# Nanobody substitutions against a bacterial PIN domain-containing protein

The target is a bacterial PIN domain-containing protein.

Target sequence: MTFLLDTNLLLWSVFERMRVPPAAVELLLDPSNDFVFSVASIWEVAIKSAKHPQTFFADAAKLRSSLLSLGYLELLIASEHAIASAGLPFHHRDPFDRLLVAQAIVEDLRLLTVDGGLTAYSSLIAAV

Starting nanobody: EVQLVESGGGLVQAGGSLRLSCAASGFTSDLYTDGWYRQAPGKQRVVVASISFIDFITYSNSVKGRFTISRDNAKNTVYLQMNSLKPEDTAVYYCAKEVPLLARRRGSEEDYWGQGTQVTVSS

A model of the two together, with the target as the first chain:
């Protein structure tokens, strides 16, 4: 099965394994599953690191190259994703999460997330 | 042979400082996150600080501002500088090198743990 990861699970799966929920660990260790990261998550990391370098420092280019070398698949942002995100109901979500949800729906991917609130958007959203 | 050896533990009064070292040998990969964990008597082992292979650093809330993790790649050594020590910091401290989960599922890379060093902070 192919999963899109939210930004937190993506970072935790590479750098903070102890924070990954047990159900997500089982999925990540299963060789039958593939994992996708969105360019939106790379962008979110780059913005956060630039705005708050004292509390969050991450080299977005090194993150991207590391994810690719580890076998993660990259999902680009298309206009269709951006358009779909505008049509989502407002459930008090930031624009990065809204874009990830939109991409999951448009691409028919399971979005794996630690935010159970996102499940209101679609049955494609799997909370862990 | 792959080894992690902790040193620098000991007995110290509250408010004091210690510097832990974790010397690594025999490693051929650089995809590790280096971590310091601690285990107090009767409690579970918990993360204290980590530094990833891309220099992403995290601290537990209980040690932020008091502890600093650093790495000297030339010496293959990871450090934990512990300042303003409190009795609740008393524990066995372990260093670890952990691989990303996707690397671990391939079966080609493993996690490694040191044997631990005791830190005792007296009041």

All structures and effects described here are computed predictions, and real binding may differ.

## Round 1

Problem: What does P100N, in the binder's CDR3, do?

Solution: It gives a predicted loss. Proline rests against target V14 and L70, while asparagine keeps only V14, and other contacts shift. A polar amide probably suits this hydrophobic patch less well. The starting design remains the parent.

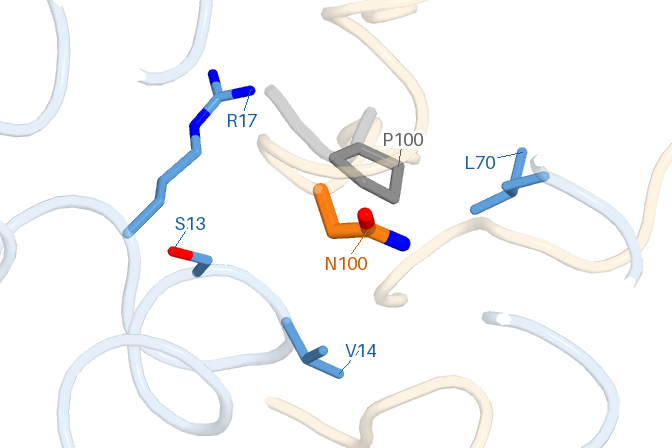
P100N, with the old side chain gray, the new one orange, and target S13, V14, R17 and L70 blue. Here and below, any dashes link polar atoms that lie close in one sampled model; only those that persist from model to model count as bonds in the text.

## Round 2

Problem: How does S50N+S52E+P100L, spanning CDR2 and CDR3, fare?

Solution: It is predicted to bind far worse. In the parent, both serines lie by target F15, S50 only marginally. The variant cannot be placed reliably, so crowding near F15 is only a guess, and no substitution can be singled out.

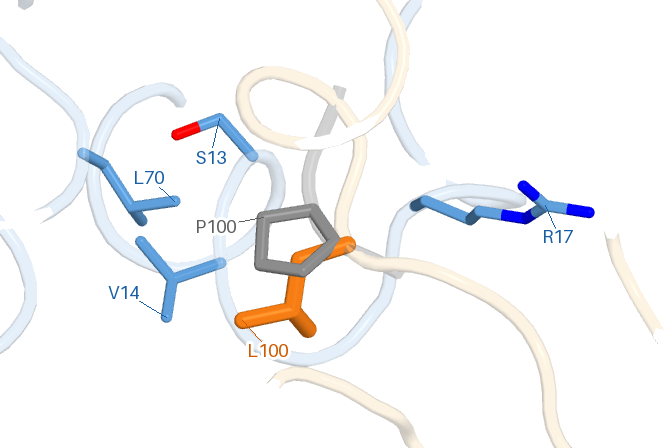
P100L beside target S13, V14, R17 and L70.

## Round 3

Problem: What follows from F56W+E98Q+L102R, in CDR2 and CDR3?

Solution: The set is computed to be unfavorable. Binder W56 keeps target F15 and F56 but trades F57 and A58 for L11, while Q98 stays peripheral. R102 retains leucine's neighbors and hydrogen-bonds to the target backbone at L28 and N33, but binder R105 loses its hold on target D30, P31 and N33. The two arginines may compete for one site.

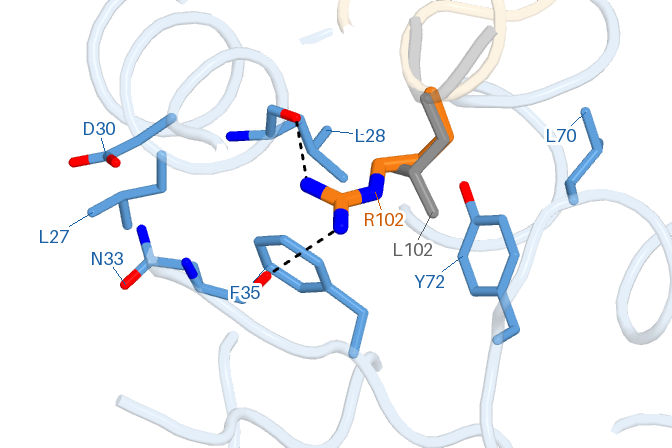
L102R among target L28, D30, N33, F35 and Y72.

## Round 4

Problem: What is the effect of T58W in CDR2?

Solution: It is predicted to be tolerated, with no clear change. Tryptophan keeps threonine's contact with target E16 and also reaches R19. Extra contact with these charged loop residues apparently adds little, and the parent stays.

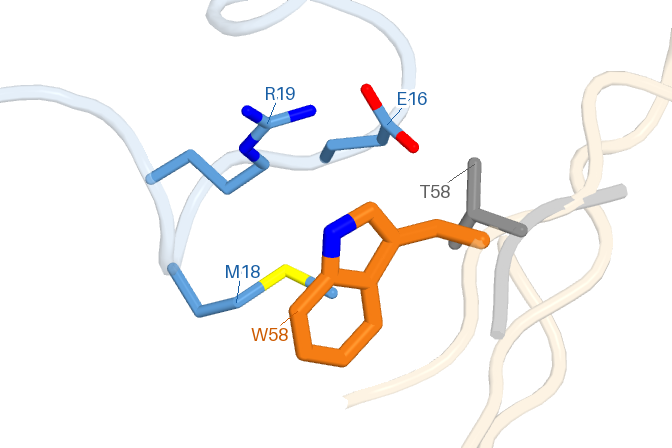
T58W near target E16, M18 and R19.

## Round 5

Problem: What happens when L101V shortens a CDR3 side chain?

Solution: The result is a large predicted loss. Valine preserves the backbone hydrogen bond with target S13 and stays against R17, L28 and L29, but no longer reaches V20 or V25. In this parent, it probably leaves a hydrophobic recess underfilled.

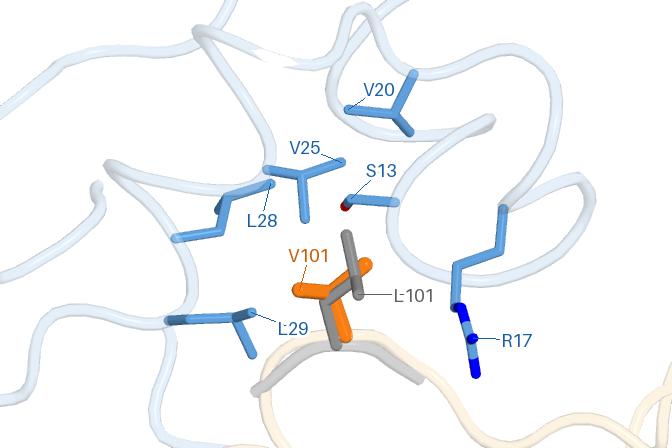
L101V with target S13, R17, V20, V25, L28 and L29.

## Round 6

Problem: How does S52N+P100F+L101I, in CDR2 and CDR3, compare with the parent?

Solution: It is predicted to destabilize the complex greatly. The original residues fit around target S13, V14 and F15, and their replacements are larger or differently branched. Poor fit is plausible, but no trustworthy arrangement emerges to show it.

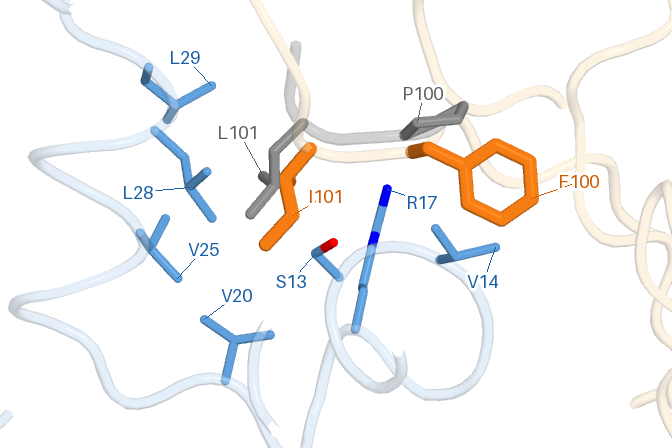
P100F+L101I with target S13, V14, R17, V20 and V25.

## Round 7

Problem: What does F56I+R104K+D111A do to the same two loops?

Solution: It is predicted to be very damaging. Binder I56 keeps target F15 and A58 but loses the F56 and F57 rings. A111 gives up the salt bridge to target R17, while K104, now touching L29, still puts a positive charge near R17. Either lost interaction could contribute.

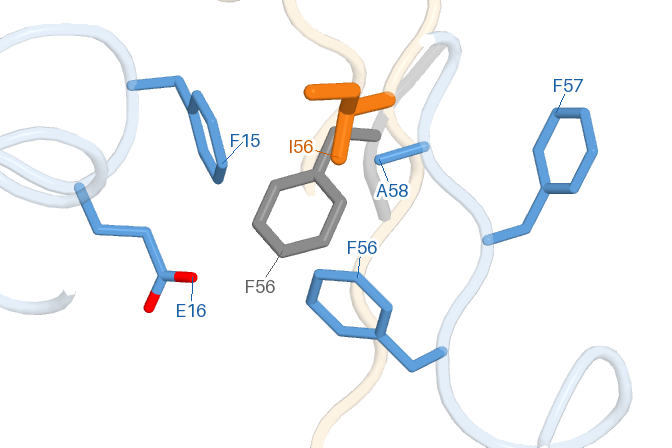
Binder F56I facing target F15, F56, F57 and A58.

## Round 8

Problem: Does V99S, in CDR3, change the prediction?

Solution: Yes, the variant is predicted to bind worse. Both valine and serine hydrogen-bond to target R17 through their backbone, so the contacts do not explain the difference.

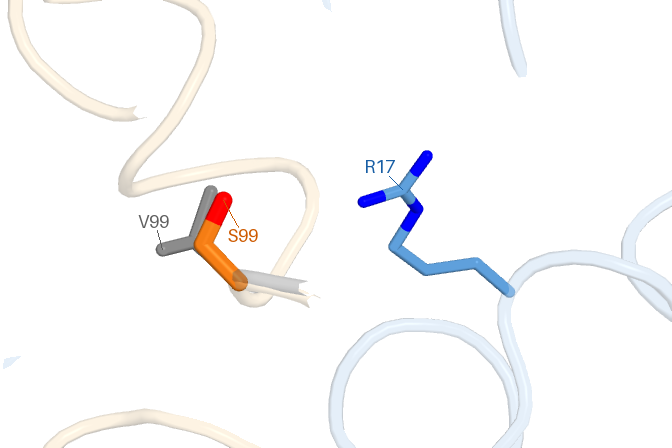
V99S next to target R17.

## Round 9

Problem: What comes of F53I in CDR2?

Solution: A predicted loss follows. Phenylalanine lies against target V14, F15 and S66, whereas isoleucine only grazes F15, K62 and S66. The broad ring seems to cover this surface better, and a new salt bridge from binder E98 to target R17 does not compensate.

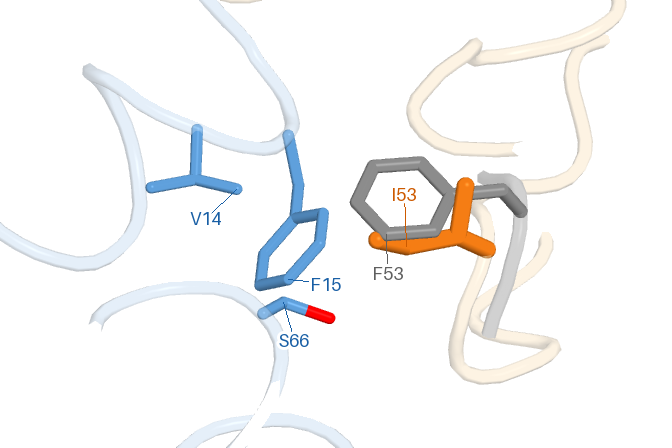
F53I with target V14, F15 and S66.

## Round 10

Problem: How does T33Q+T58N+L101V, one substitution in each CDR, fare?

Solution: It is predicted to bind better and becomes the parent. Q33 settles against target F15, which threonine only brushed, while N58 draws away from E16. V101 keeps the backbone bond to target S13 and touches R17 and V20, but leaves V25, L28 and L29.

Other contacts move too: binder L31 gains target L70 and I54 gains V14 and A58, while F53 loses F15, P100 loses L70 and L102 loses L28. Since L101V alone is a large predicted loss, its effect appears to depend on its companions, perhaps through a shifted fit.

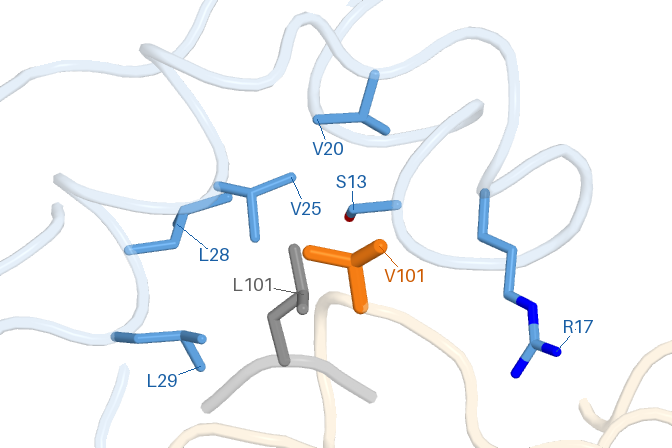
L101V amid target S13, R17, V20, V25, L28 and L29.

## Round 11

Problem: What does D55W, in CDR2, do to this parent?

Solution: It brings a predicted gain and is carried forward. Both residues touch target F57, but aspartate also sits near the negatively charged target D59. Tryptophan probably relieves that repulsion and offers F57 an aromatic partner. Binder F53 also picks up target K62.

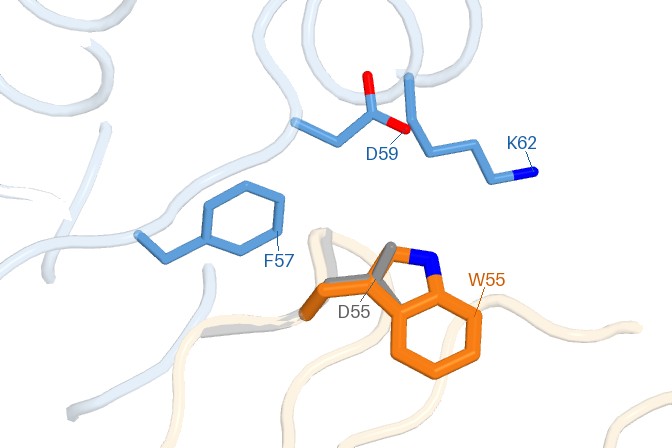
D55W beside target F57, D59 and K62.

## Round 12

Problem: What is the outcome of S52V in CDR2?

Solution: It is computed to be highly unfavorable. Serine only skims target V14 and F15, yet the variant has no dependable modelled position. Valine may be too bulky here or may disturb the loop, though the contacts cannot say which.

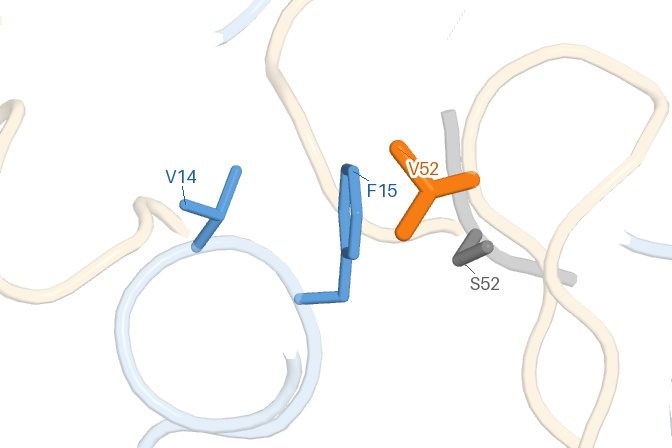
S52V near target V14 and F15.

## Round 13

Problem: What happens when F53G removes a CDR2 side chain?

Solution: The design is predicted to bind far worse. Glycine keeps none of the ring's contacts with target V14, K62 and S66. Binder Q33 also moves from target F15 to R17, and L31 leaves L70. Together with F53I, this suggests that the ring helps seat the binder.

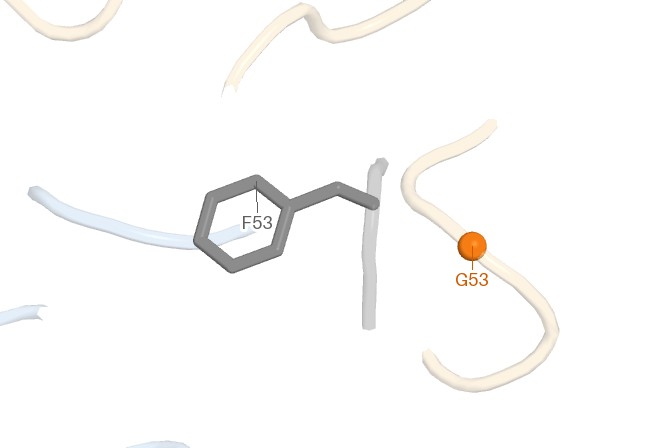
F53G, with the old binder laid onto the new pose and no target residue close enough to draw.

## Round 14

Problem: How does D30G+S52T+F56I, across the binder's CDR1 and CDR2, compare?

Solution: It gives a large predicted loss. In the parent, binder D30 forms a salt bridge with target K62, and binder F56 meets target F15 and F56. The set removes that charge and ring while enlarging residue 52. The resulting complex is too uncertain to interpret.

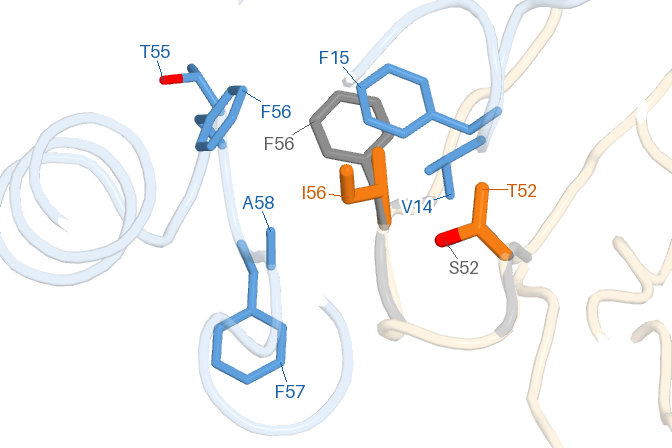
S52T+F56I laid onto the parent's pose, with target V14, F15, F56 and F57.

## Round 15

Problem: What does I54L, a swap between isomers in CDR2, do?

Solution: It is predicted to destabilize the complex severely. Isoleucine nestles among target V14, F15, A58, K62 and L63, with a backbone hydrogen bond to D59. Leucine yields no reliable placement, which suggests that shape matters here as well as hydrophobicity.

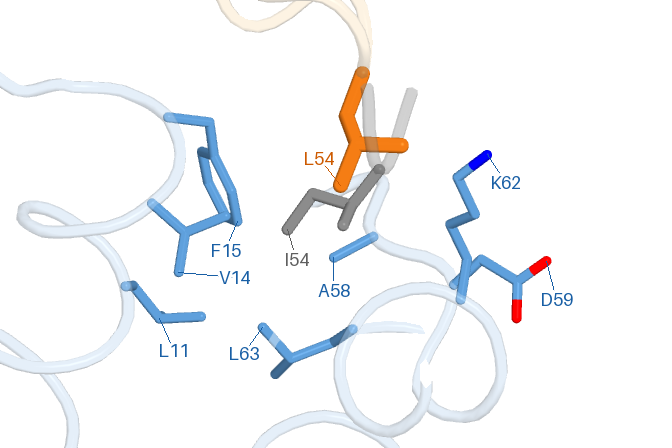
I54L among target V14, F15, A58, D59, K62 and L63.

## Round 16

Problem: What is the effect of L102T in CDR3?

Solution: It is predicted to be strongly damaging. Leucine contacts target S13, V14, L67, L70 and Y72, and its backbone hydrogen-bonds to S13 and Y72. Threonine is probably too short and polar for this site, although the variant's position is unresolved.

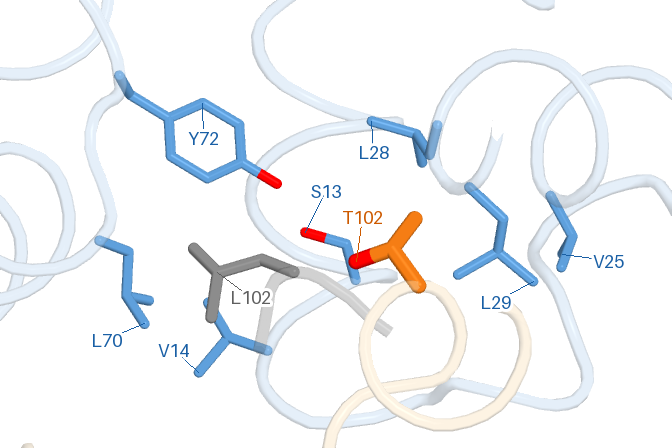
L102T laid onto the parent's pose, with target S13, V14, L70 and Y72.

## The final design and what the target wants

The best design carries T33Q+D55W+T58N+L101V. It is predicted to bind far better than the start, with a confidently modelled interface.

Final sequence: EVQLVESGGGLVQAGGSLRLSCAASGFTSDLYQDGWYRQAPGKQRVVVASISFIWFINYSNSVKGRFTISRDNAKNTVYLQMNSLKPEDTAVYYCAKEVPVLARRRGSEEDYWGQGTQVTVSS

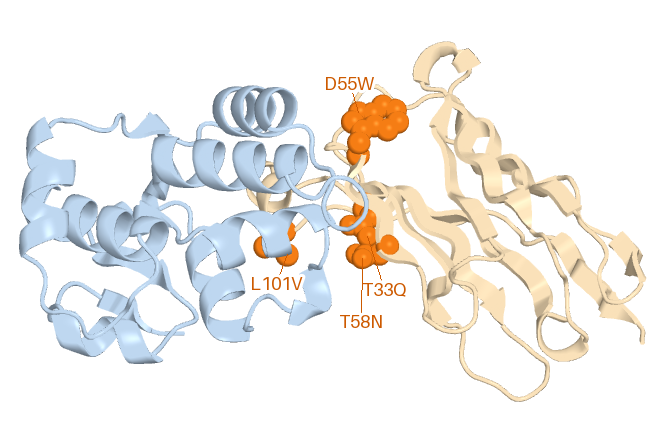
The final complex, with the target pale blue, the binder pale orange and the substituted side chains as orange spheres.

The predictions favor closely fitted hydrophobic side chains around target V14 and F15. In the binder's CDR2, that means phenylalanine at 53, isoleucine at 54, a small serine at 52 and probably phenylalanine at 56. Beside target F57 and D59, tryptophan at 55 is preferred to an acid.

In CDR3, they favor valine at 99, proline at 100 and leucine at 102, with the backbone of 101 and 102 bonded to target S13. Valine at 101 succeeds only in the company of Q33 and N58. Binder D30 pairs with target K62, and E98 and D111 with target R17, though none of these acids is tested alone.

The predictions argue against enlarging binder residue 52, removing the ring at 53, swapping 54 to leucine, or making 99, 100 or 102 polar.